User: The target is a PPOX class F420-dependent oxidoreductase from the Terrabacteria group.

Target sequence: MNTTSTLERLKQQRTVLLTSYRKDGTPVGTPVNVVVRGDHAYFRTYDKAFKTKRLARNPEVELAPSTFRGKVTGPAVHGRVRLLTEDESQPIRRLLARKHPLLQGFAVPLAHKLKHYRTLHYEVTLN

Starting minibinder sequence: VTIRIPENASVEEDRRVQRRARRLALRGEPVTIKILGPDGDVVMTLHVFKKGDDVYAAIEYHN

Backbone model:
């Protein structure tokens, strides 16, 4: 299976399980919404989530199709993440909202902003 | 208003629900969207409301 057909499969998925790794190698799965653009997949998460610290230390991840609760429904693929700049993130946020109208298409509550939560966007390059 | 939608709904169905919830919220009618798992159980609830000129969703996860 080549990168192009893997990306086409990801375009069809609503939820994927993102697996990141702790320092000791323990896998941690988190359901995320993804969008595909060009040769890459993209997702976003909160700045202060433990996931962002894990990704900064170890950018190697796996993506697998999943339910909203994280039950894996198909084969995993390996990838490597890159944190996007603010400028790079703006078009990705719009693409996420377009593909995922319910989960990504509404504004974030003001209480979240008052707690100084920001979102970070990541590019995933598949292996 | 409460709207129920399965987690495997199409993008088109999601968009129709999002537009309806947005219209209702802008009129001052808060909307609850319940996302249903394969067994019919609620896996996620979105509380959609207007504040200022924007429509927000607060997300409640169910274990």
């Amino acid at each position: 299976m080549n990168t192009t057909s893997t990306l086409e499969r990801l375009k069809q998925q609503r939820t994927v399980l993102l697996t990141s790794y702790r320092k000791d190698g323990t896998p941690v799965g988190t359901p995320v919404n993804v969008v595909v653009r060009g040769d890459h997949a993209y997702f976003r998460t909160y700045d202060k989530a433990f996931k962002t610290k894990r990704l900064a230390r170890n950018p190697e991840v796996e993506l697998a199709p999943s339910t909203f609760r994280g039950k894996v429904t198909g084969p995993a693929v390996h990838g490597r993440v890159r944190l996007l700049t603010e400028d790079e993130s703006q078009p990705i946020r719009r693409l996420l909202a377009r593909k995922h109208p319910l989960l990504q298409g509404f504004a974030v509550p003001l209480a979240h902003k008052l707690k100084h939560y920001r979102t970070l966007h990541y590019e995933v390059t598949l292996n | 208003v409460t709207i129920r939608i399965p987690e495997n709904a199409s993008v088109e169905e999601d968009r129709r629900v999002q537009r309806r919830a947005r219209r209702l919220a802008l009129r001052g009618e808060p909307v609850t969207i319940k996302i249903l798992g394969p067994d019919g159980d609620v896996v996620m609830t979105l509380h959609v409301f207007k504040k200022g000129d924007d429509v927000y969703a607060a997300i409640e996860y169910h274990n």

All structures and binding outcomes here are computed predictions, not measurements.

Hypothetically, would A9→Q make the binder worse or better at binding the target?

Advisor: Neither, as predicted, so the starting design remains the current lead. This loop residue hydrogen-bonds to target R14 through its backbone, which glutamine does just as alanine does. Binder I5 loses contact with target L102, at no apparent cost.

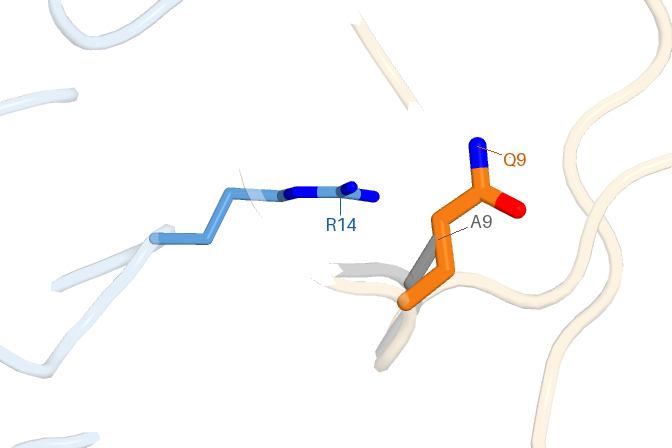
Binder A9→Q beside target R14, with the old side chain gray, the new one orange and the target blue. Dashes in these pictures mark polar contacts in a single prediction; some don't hold up in repeat predictions, and the text doesn't count them.

User: Will the target be bound less tightly after E7→F?

Advisor: Yes, less tightly by prediction, and E7 stays. This loop glutamate lies against target F68 and makes a backbone hydrogen bond to target R14. With phenylalanine, the binder cannot be placed reliably, so the contacts don't reveal the cause.

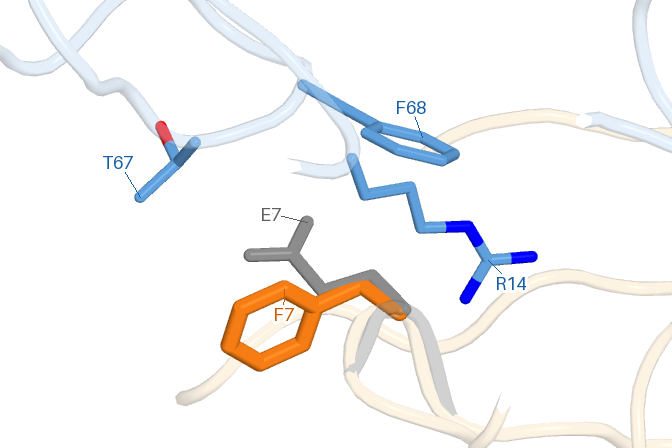
E7→F overlaid on the earlier pose, with target R14, T67 and F68.

User: Does the D14→E variant bind less or more avidly than the current lead?

Advisor: More avidly in the prediction, and it becomes the current lead. In the binder's helix, D14 forms a salt bridge with target R14 and touches target P101 and L102. Glutamate keeps all that, rests against R14 and adds a hydrogen bond to the L102 backbone. Its extra methylene probably supplies the reach.

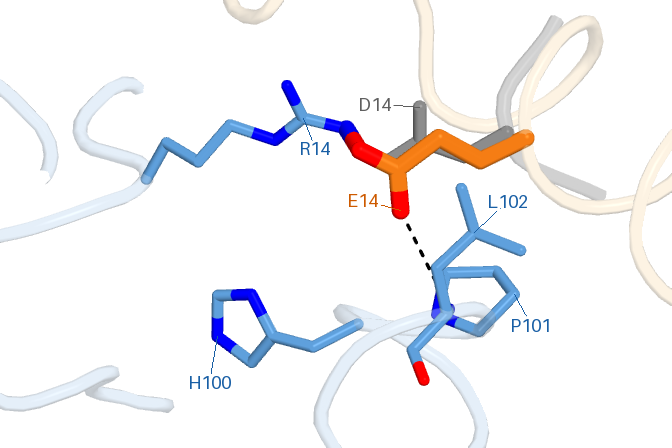
D14→E with target R14, H100, P101 and L102.

User: Explain whether the L46→F variant gains or loses affinity compared with the current lead.

Advisor: It loses predicted affinity and is dropped. L46, on the binder's third strand, nestles against target L102 and F106. The variant has no dependable binding arrangement; a rigid ring may be too bulky for the space leucine fills.

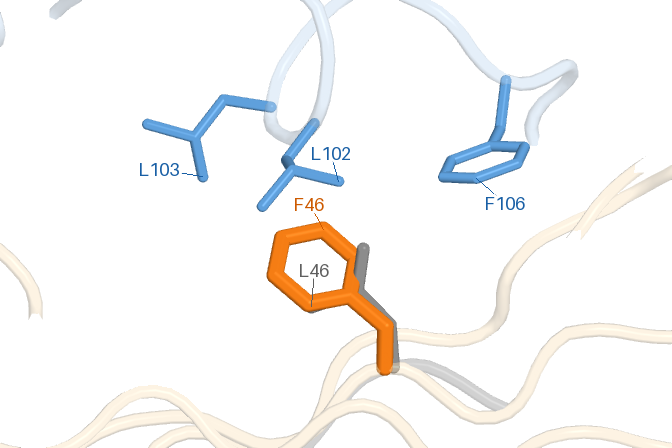
L46→F with target L102, L103 and F106.

User: Could V17→L cost the binder some of its grip?

Advisor: No, the modelled grip stays about the same, and V17 is retained. Either helix residue touches target L102. With leucine, binder E14 loses its packing with target R14 and its hydrogen bond to L102, and binder H62 loses its backbone bond to target R69. The contacts don't explain why these losses matter so little.

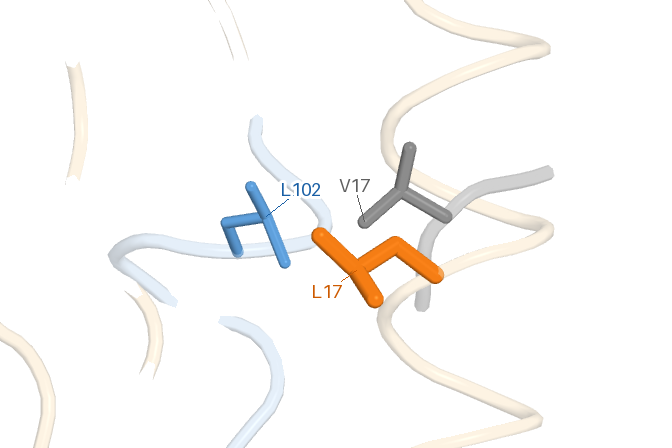
V17→L with target L102.

User: Would A57→R make binding worse or better?

Advisor: Better, as computed, making this the current lead. On the binder's fourth strand, alanine touches target F106 and pairs backbone to backbone with target A107. Arginine preserves both and adds a hydrogen bond to the backbone of target L103. That plausibly outweighs the contacts lost between binder L46 and target F106, and binder F49 and target P109.

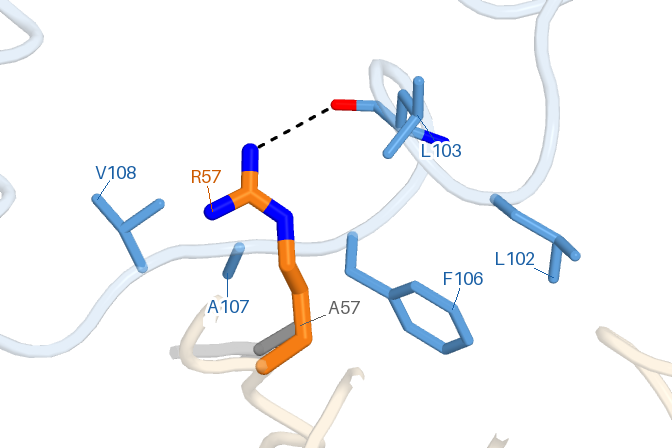
A57→R with target L102, L103, F106, A107 and V108.

User: Will the target be held less tightly after R57→V?

Advisor: Yes, less tightly according to the prediction, so the current lead keeps R57. Valine maintains the contacts with target F106 and A107, but its side chain cannot hydrogen-bond to the target L103 backbone. That bond seems valuable in this arrangement.

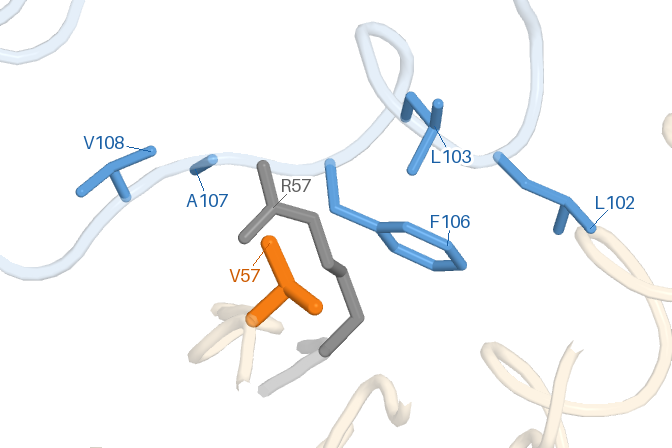
R57→V with target L102, L103, F106, A107 and V108.

User: Does a variant combining N8→T, I35→V, V55→L and R57→V bind less or more avidly than the current lead?

Advisor: Far more avidly, as modelled, and all four mutations carry forward. In the binder's loop, T8 grazes target R14, where N8 has no steady contact. On the second strand, V35 touches target F68 as isoleucine does. On the fourth, position 55 trades target F106 for a backbone hydrogen bond to target K113, while position 57 gives up its hydrogen bonds and F106 to lie against target A107 and L110.

Binder L46, F49 and Y56 gain contacts with target A107, L114 and K113, respectively. Binder Q18 lets go of target P101 and G105, and binder Y56 of target A107. The sheet appears to settle differently along the target's helical surface, which may be why valine now suits position 57, but no single mutation can take the credit.

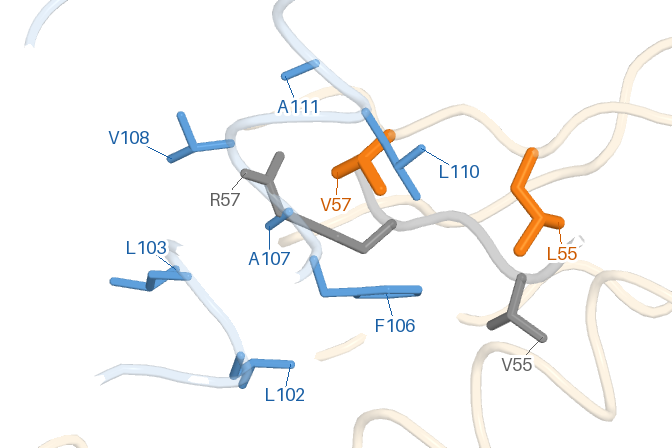
R57→V and V55→L with target residues including L103, F106, A107 and L110.

User: Does Q18→V gain or lose affinity against the current lead?

Advisor: It gains predicted affinity and becomes the current lead. Glutamine in the binder's helix touches target F106; valine touches both F106 and target L102, although binder V17 loses its L102 contact. A compact nonpolar side chain probably suits this greasy patch better than a polar amide.

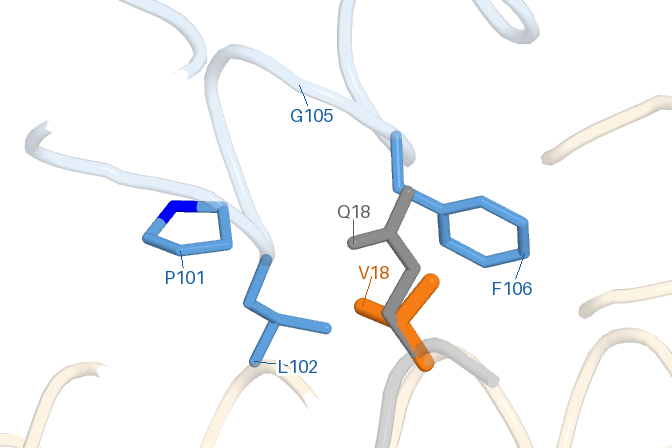
Q18→V with target P101, L102, G105 and F106.

User: Could V11→L loosen the binder's grip?

Advisor: No, the expected grip is much as before, and V11 stays. Both side chains sit against target P101 from the binder's helix, and the larger one finds no new partner.

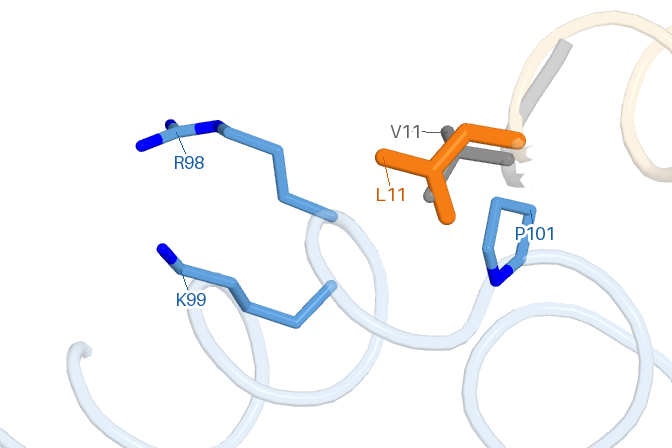
V11→L with target R98, K99 and P101.

User: Would E14→V, V18→A, H62→E and N63→D together make binding worse or better?

Advisor: Far worse by prediction, and none is kept. In the current lead, binder E14 engages target R14, P101 and L102, binder V18 meets target L102 and F106, and the backbones of binder H62 and N63 bond to target R69. The variant has no credible placement. Removing the salt bridge and shrinking a hydrophobic contact are plausible causes, but they cannot be separated.

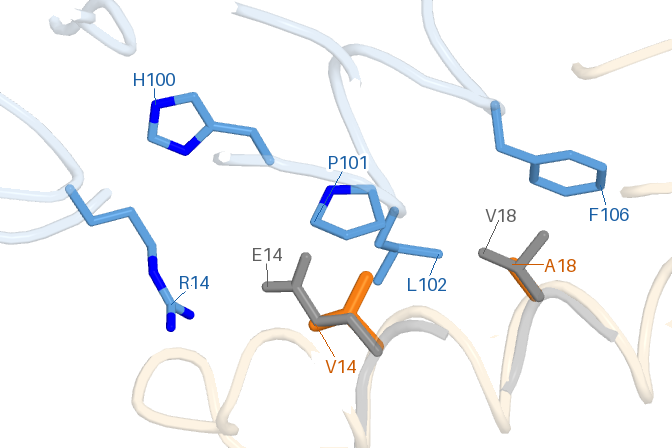
E14→V and V18→A overlaid on the earlier pose, with target R14, H100, P101, L102 and F106.

User: Will the target be bound less tightly after V11→E?

Advisor: Yes, far less tightly as computed, so valine remains. Binder V11 rests on target P101, whereas the glutamate variant yields no trustworthy complex. Since leucine is tolerated, the likely trouble is charge against the nonpolar proline ring rather than size.

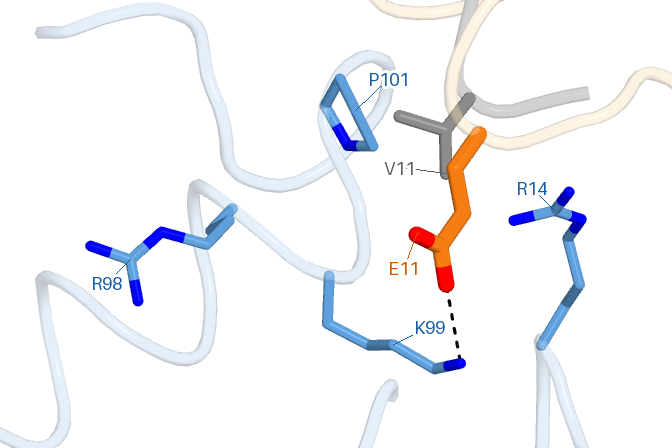
V11→E with target R14, R98, K99 and P101.

User: Does the variant with V42→L, L55→F, Y56→W and I59→R bind less or more avidly?

Advisor: Far less avidly in the prediction, and the current lead stands. Binder loop position 42 keeps its backbone bond to target R69, and position 56 still meets target K113 and L114. Binder position 55 swaps its K113 hydrogen bond for contact with target L110. On the fourth strand, I59 fits against target A107, V108 and A111, but arginine only skims target L103 and V108.

Binder R15 gains a bond to the target R98 backbone, while binder I5, E7 and L46 lose their links to target L102, R14 and L103, respectively. Putting a charge on the nonpolar patch under I59 is a reasonable suspect, though it is not isolated.

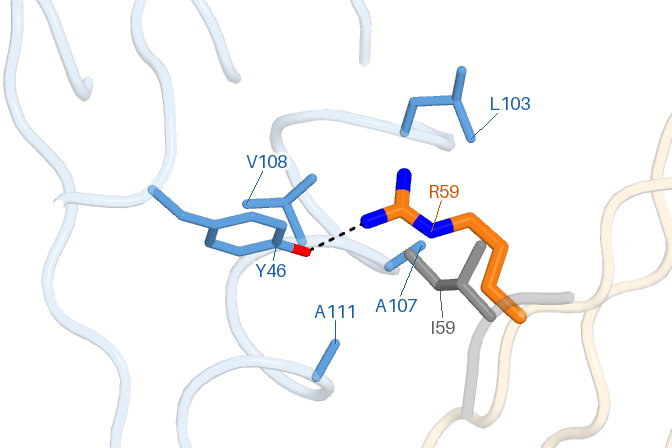
I59→R with target Y46, L103, A107, V108 and A111.

User: Explain whether N63→D alone gains or loses affinity.

Advisor: Neither; predicted affinity is roughly conserved, and N63 stays. The binder's terminal residue goes from a backbone hydrogen bond with target R69 to a marginal contact. That bond looks dispensable, and this mutation alone is unlikely to explain the loss in the earlier combination.

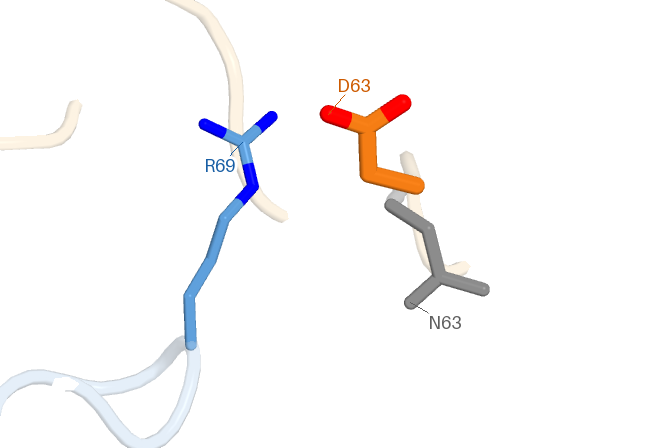
N63→D with target R69.

User: Could T8→N cost the binder some grip?

Advisor: No, the modelled grip holds about steady, and the current lead keeps T8. Restoring asparagine removes only a faint brush with target R14. This suggests that the earlier large gain comes from among the mutations at binder positions 35, 55 and 57.

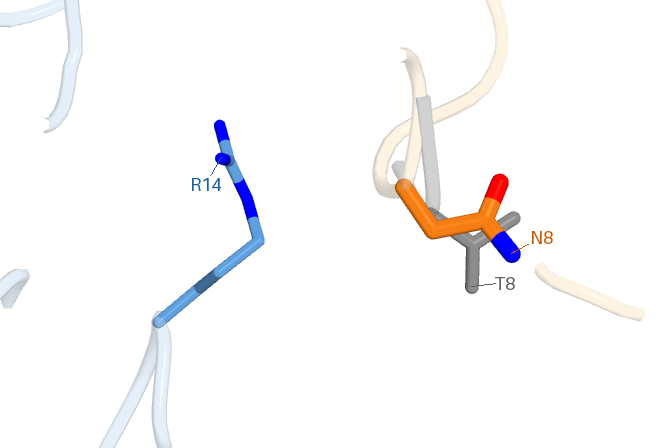
T8→N with target R14.

User: Hypothetically, would E7→L, E14→R, D54→Y and I59→W make binding worse or better?

Advisor: Far worse, as predicted, and all are discarded. In the current lead, binder E7 engages target R14, T67 and F68, and binder E14 forms the salt bridge. On the fourth strand, D54 lightly meets target K113, and I59 covers target A107, V108 and A111. No reliable arrangement emerges for the variant. Arginine at binder position 14 could repel target R14, and tryptophan could crowd its patch, but neither is tested alone.

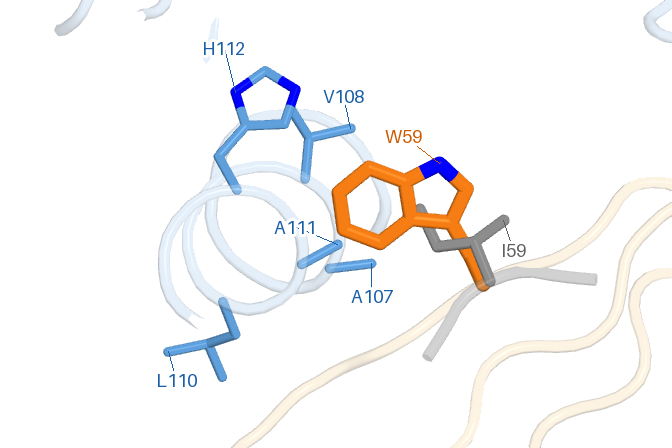
I59→W overlaid on the earlier pose, with target A107, V108, L110, A111 and H112.

User: Will the target be held less tightly after V18→F?

Advisor: Yes, much less tightly by prediction, so V18 remains. Valine fits against target L102 and F106, while phenylalanine leaves the binder's placement uncertain. Hydrophobicity alone seems insufficient here, and the ring probably overfills the space.

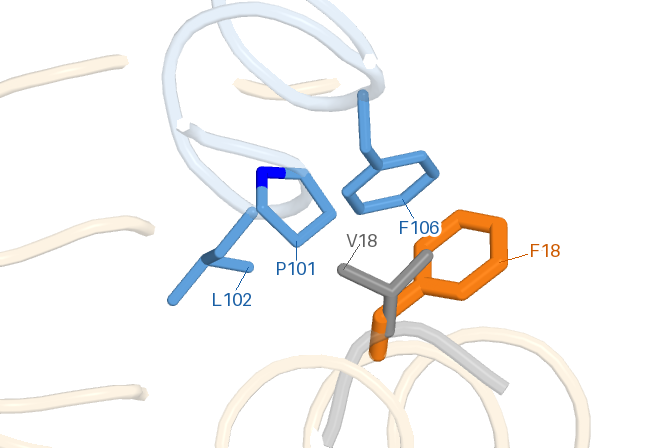
V18→F with target P101, L102 and F106.

User: Does the R15→F variant bind less or more avidly than the current lead?

Advisor: About equally avidly, as computed, and R15 is kept. Both residues lean on target P101 from the binder's helix, suggesting that this contact doesn't depend on a positive charge.

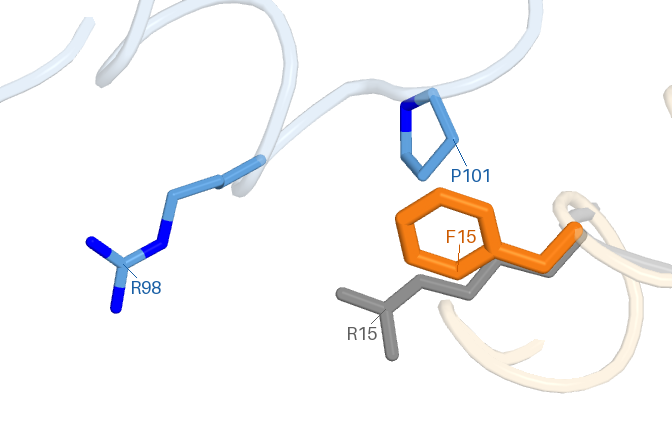
R15→F with target R98 and P101.

User: Does combining T8→D, H47→R, A58→L and H62→P gain or lose affinity?

Advisor: It loses a great deal of predicted affinity, leaving the current lead unchanged. Beforehand, binder T8 and A58 only graze target R14 and L114, respectively, H47 on the third strand has no steady partner, and H62 on the fourth bonds to target R69 through its backbone. The variant cannot be positioned with confidence. Proline might distort the strand's end, but the cause is unresolved.

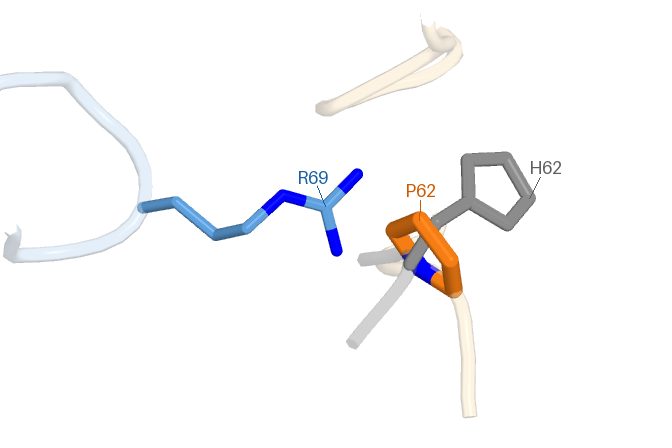
H62→P overlaid on the earlier pose, with target R69.

User: Which design is best overall?

Advisor: The current lead, which differs from the start by N8→T, D14→E, Q18→V, I35→V, V55→L and A57→V. It is predicted to bind far better than the starting design, with a confidently modelled interface.

Final sequence: VTIRIPETASVEEERRVVRRARRLALRGEPVTIKVLGPDGDVVMTLHVFKKGDDLYVAIEYHN

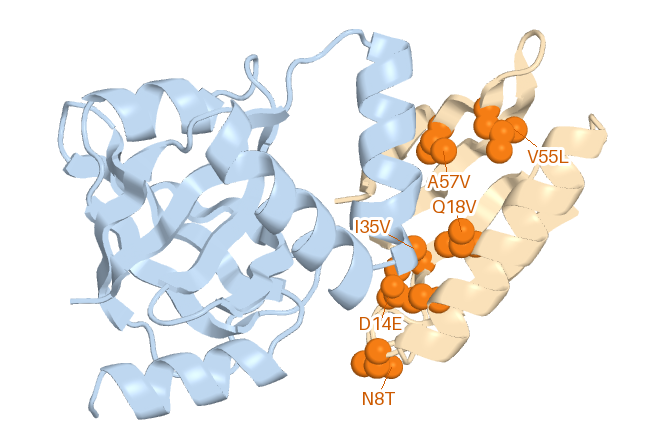
The whole final complex, with the target pale blue, the binder pale orange and side chains that differ from the start as orange spheres.

User: What does this target want from a binder?

Advisor: The predictions favor closely fitted nonpolar side chains along the target's helical surface from P101 to L114, with polar anchors at target loop residues R14 and R69.

On the binder's helix, they favor glutamate at 14, reaching both target R14 and the L102 backbone, compact valine at 18 against target L102 and F106, and valine or leucine at 11 over target P101. In the preceding loop, glutamate at 7 is preferred to phenylalanine.

On the sheet, the favored design puts L46 against target L102, L103 and A107, V57 against target A107 and L110, and I59 against target A107, V108 and A111. Binder F49 and Y56 cover target L114, and D41, in a binder loop, forms a salt bridge with target R69. Context matters at binder position 57, where valine loses to arginine as a single mutation but is favored in the combination that includes V35 and L55.

The substitutions tried singly at binder positions 8, 9, 15, 17 and 63 make little predicted difference. The predictions argue against phenylalanine at 7, 18 or 46 and glutamate at 11. Less certainly, because the evidence comes from combined mutations, they also discourage removing the acid at 14, placing arginine or tryptophan at 59, and introducing proline at 62.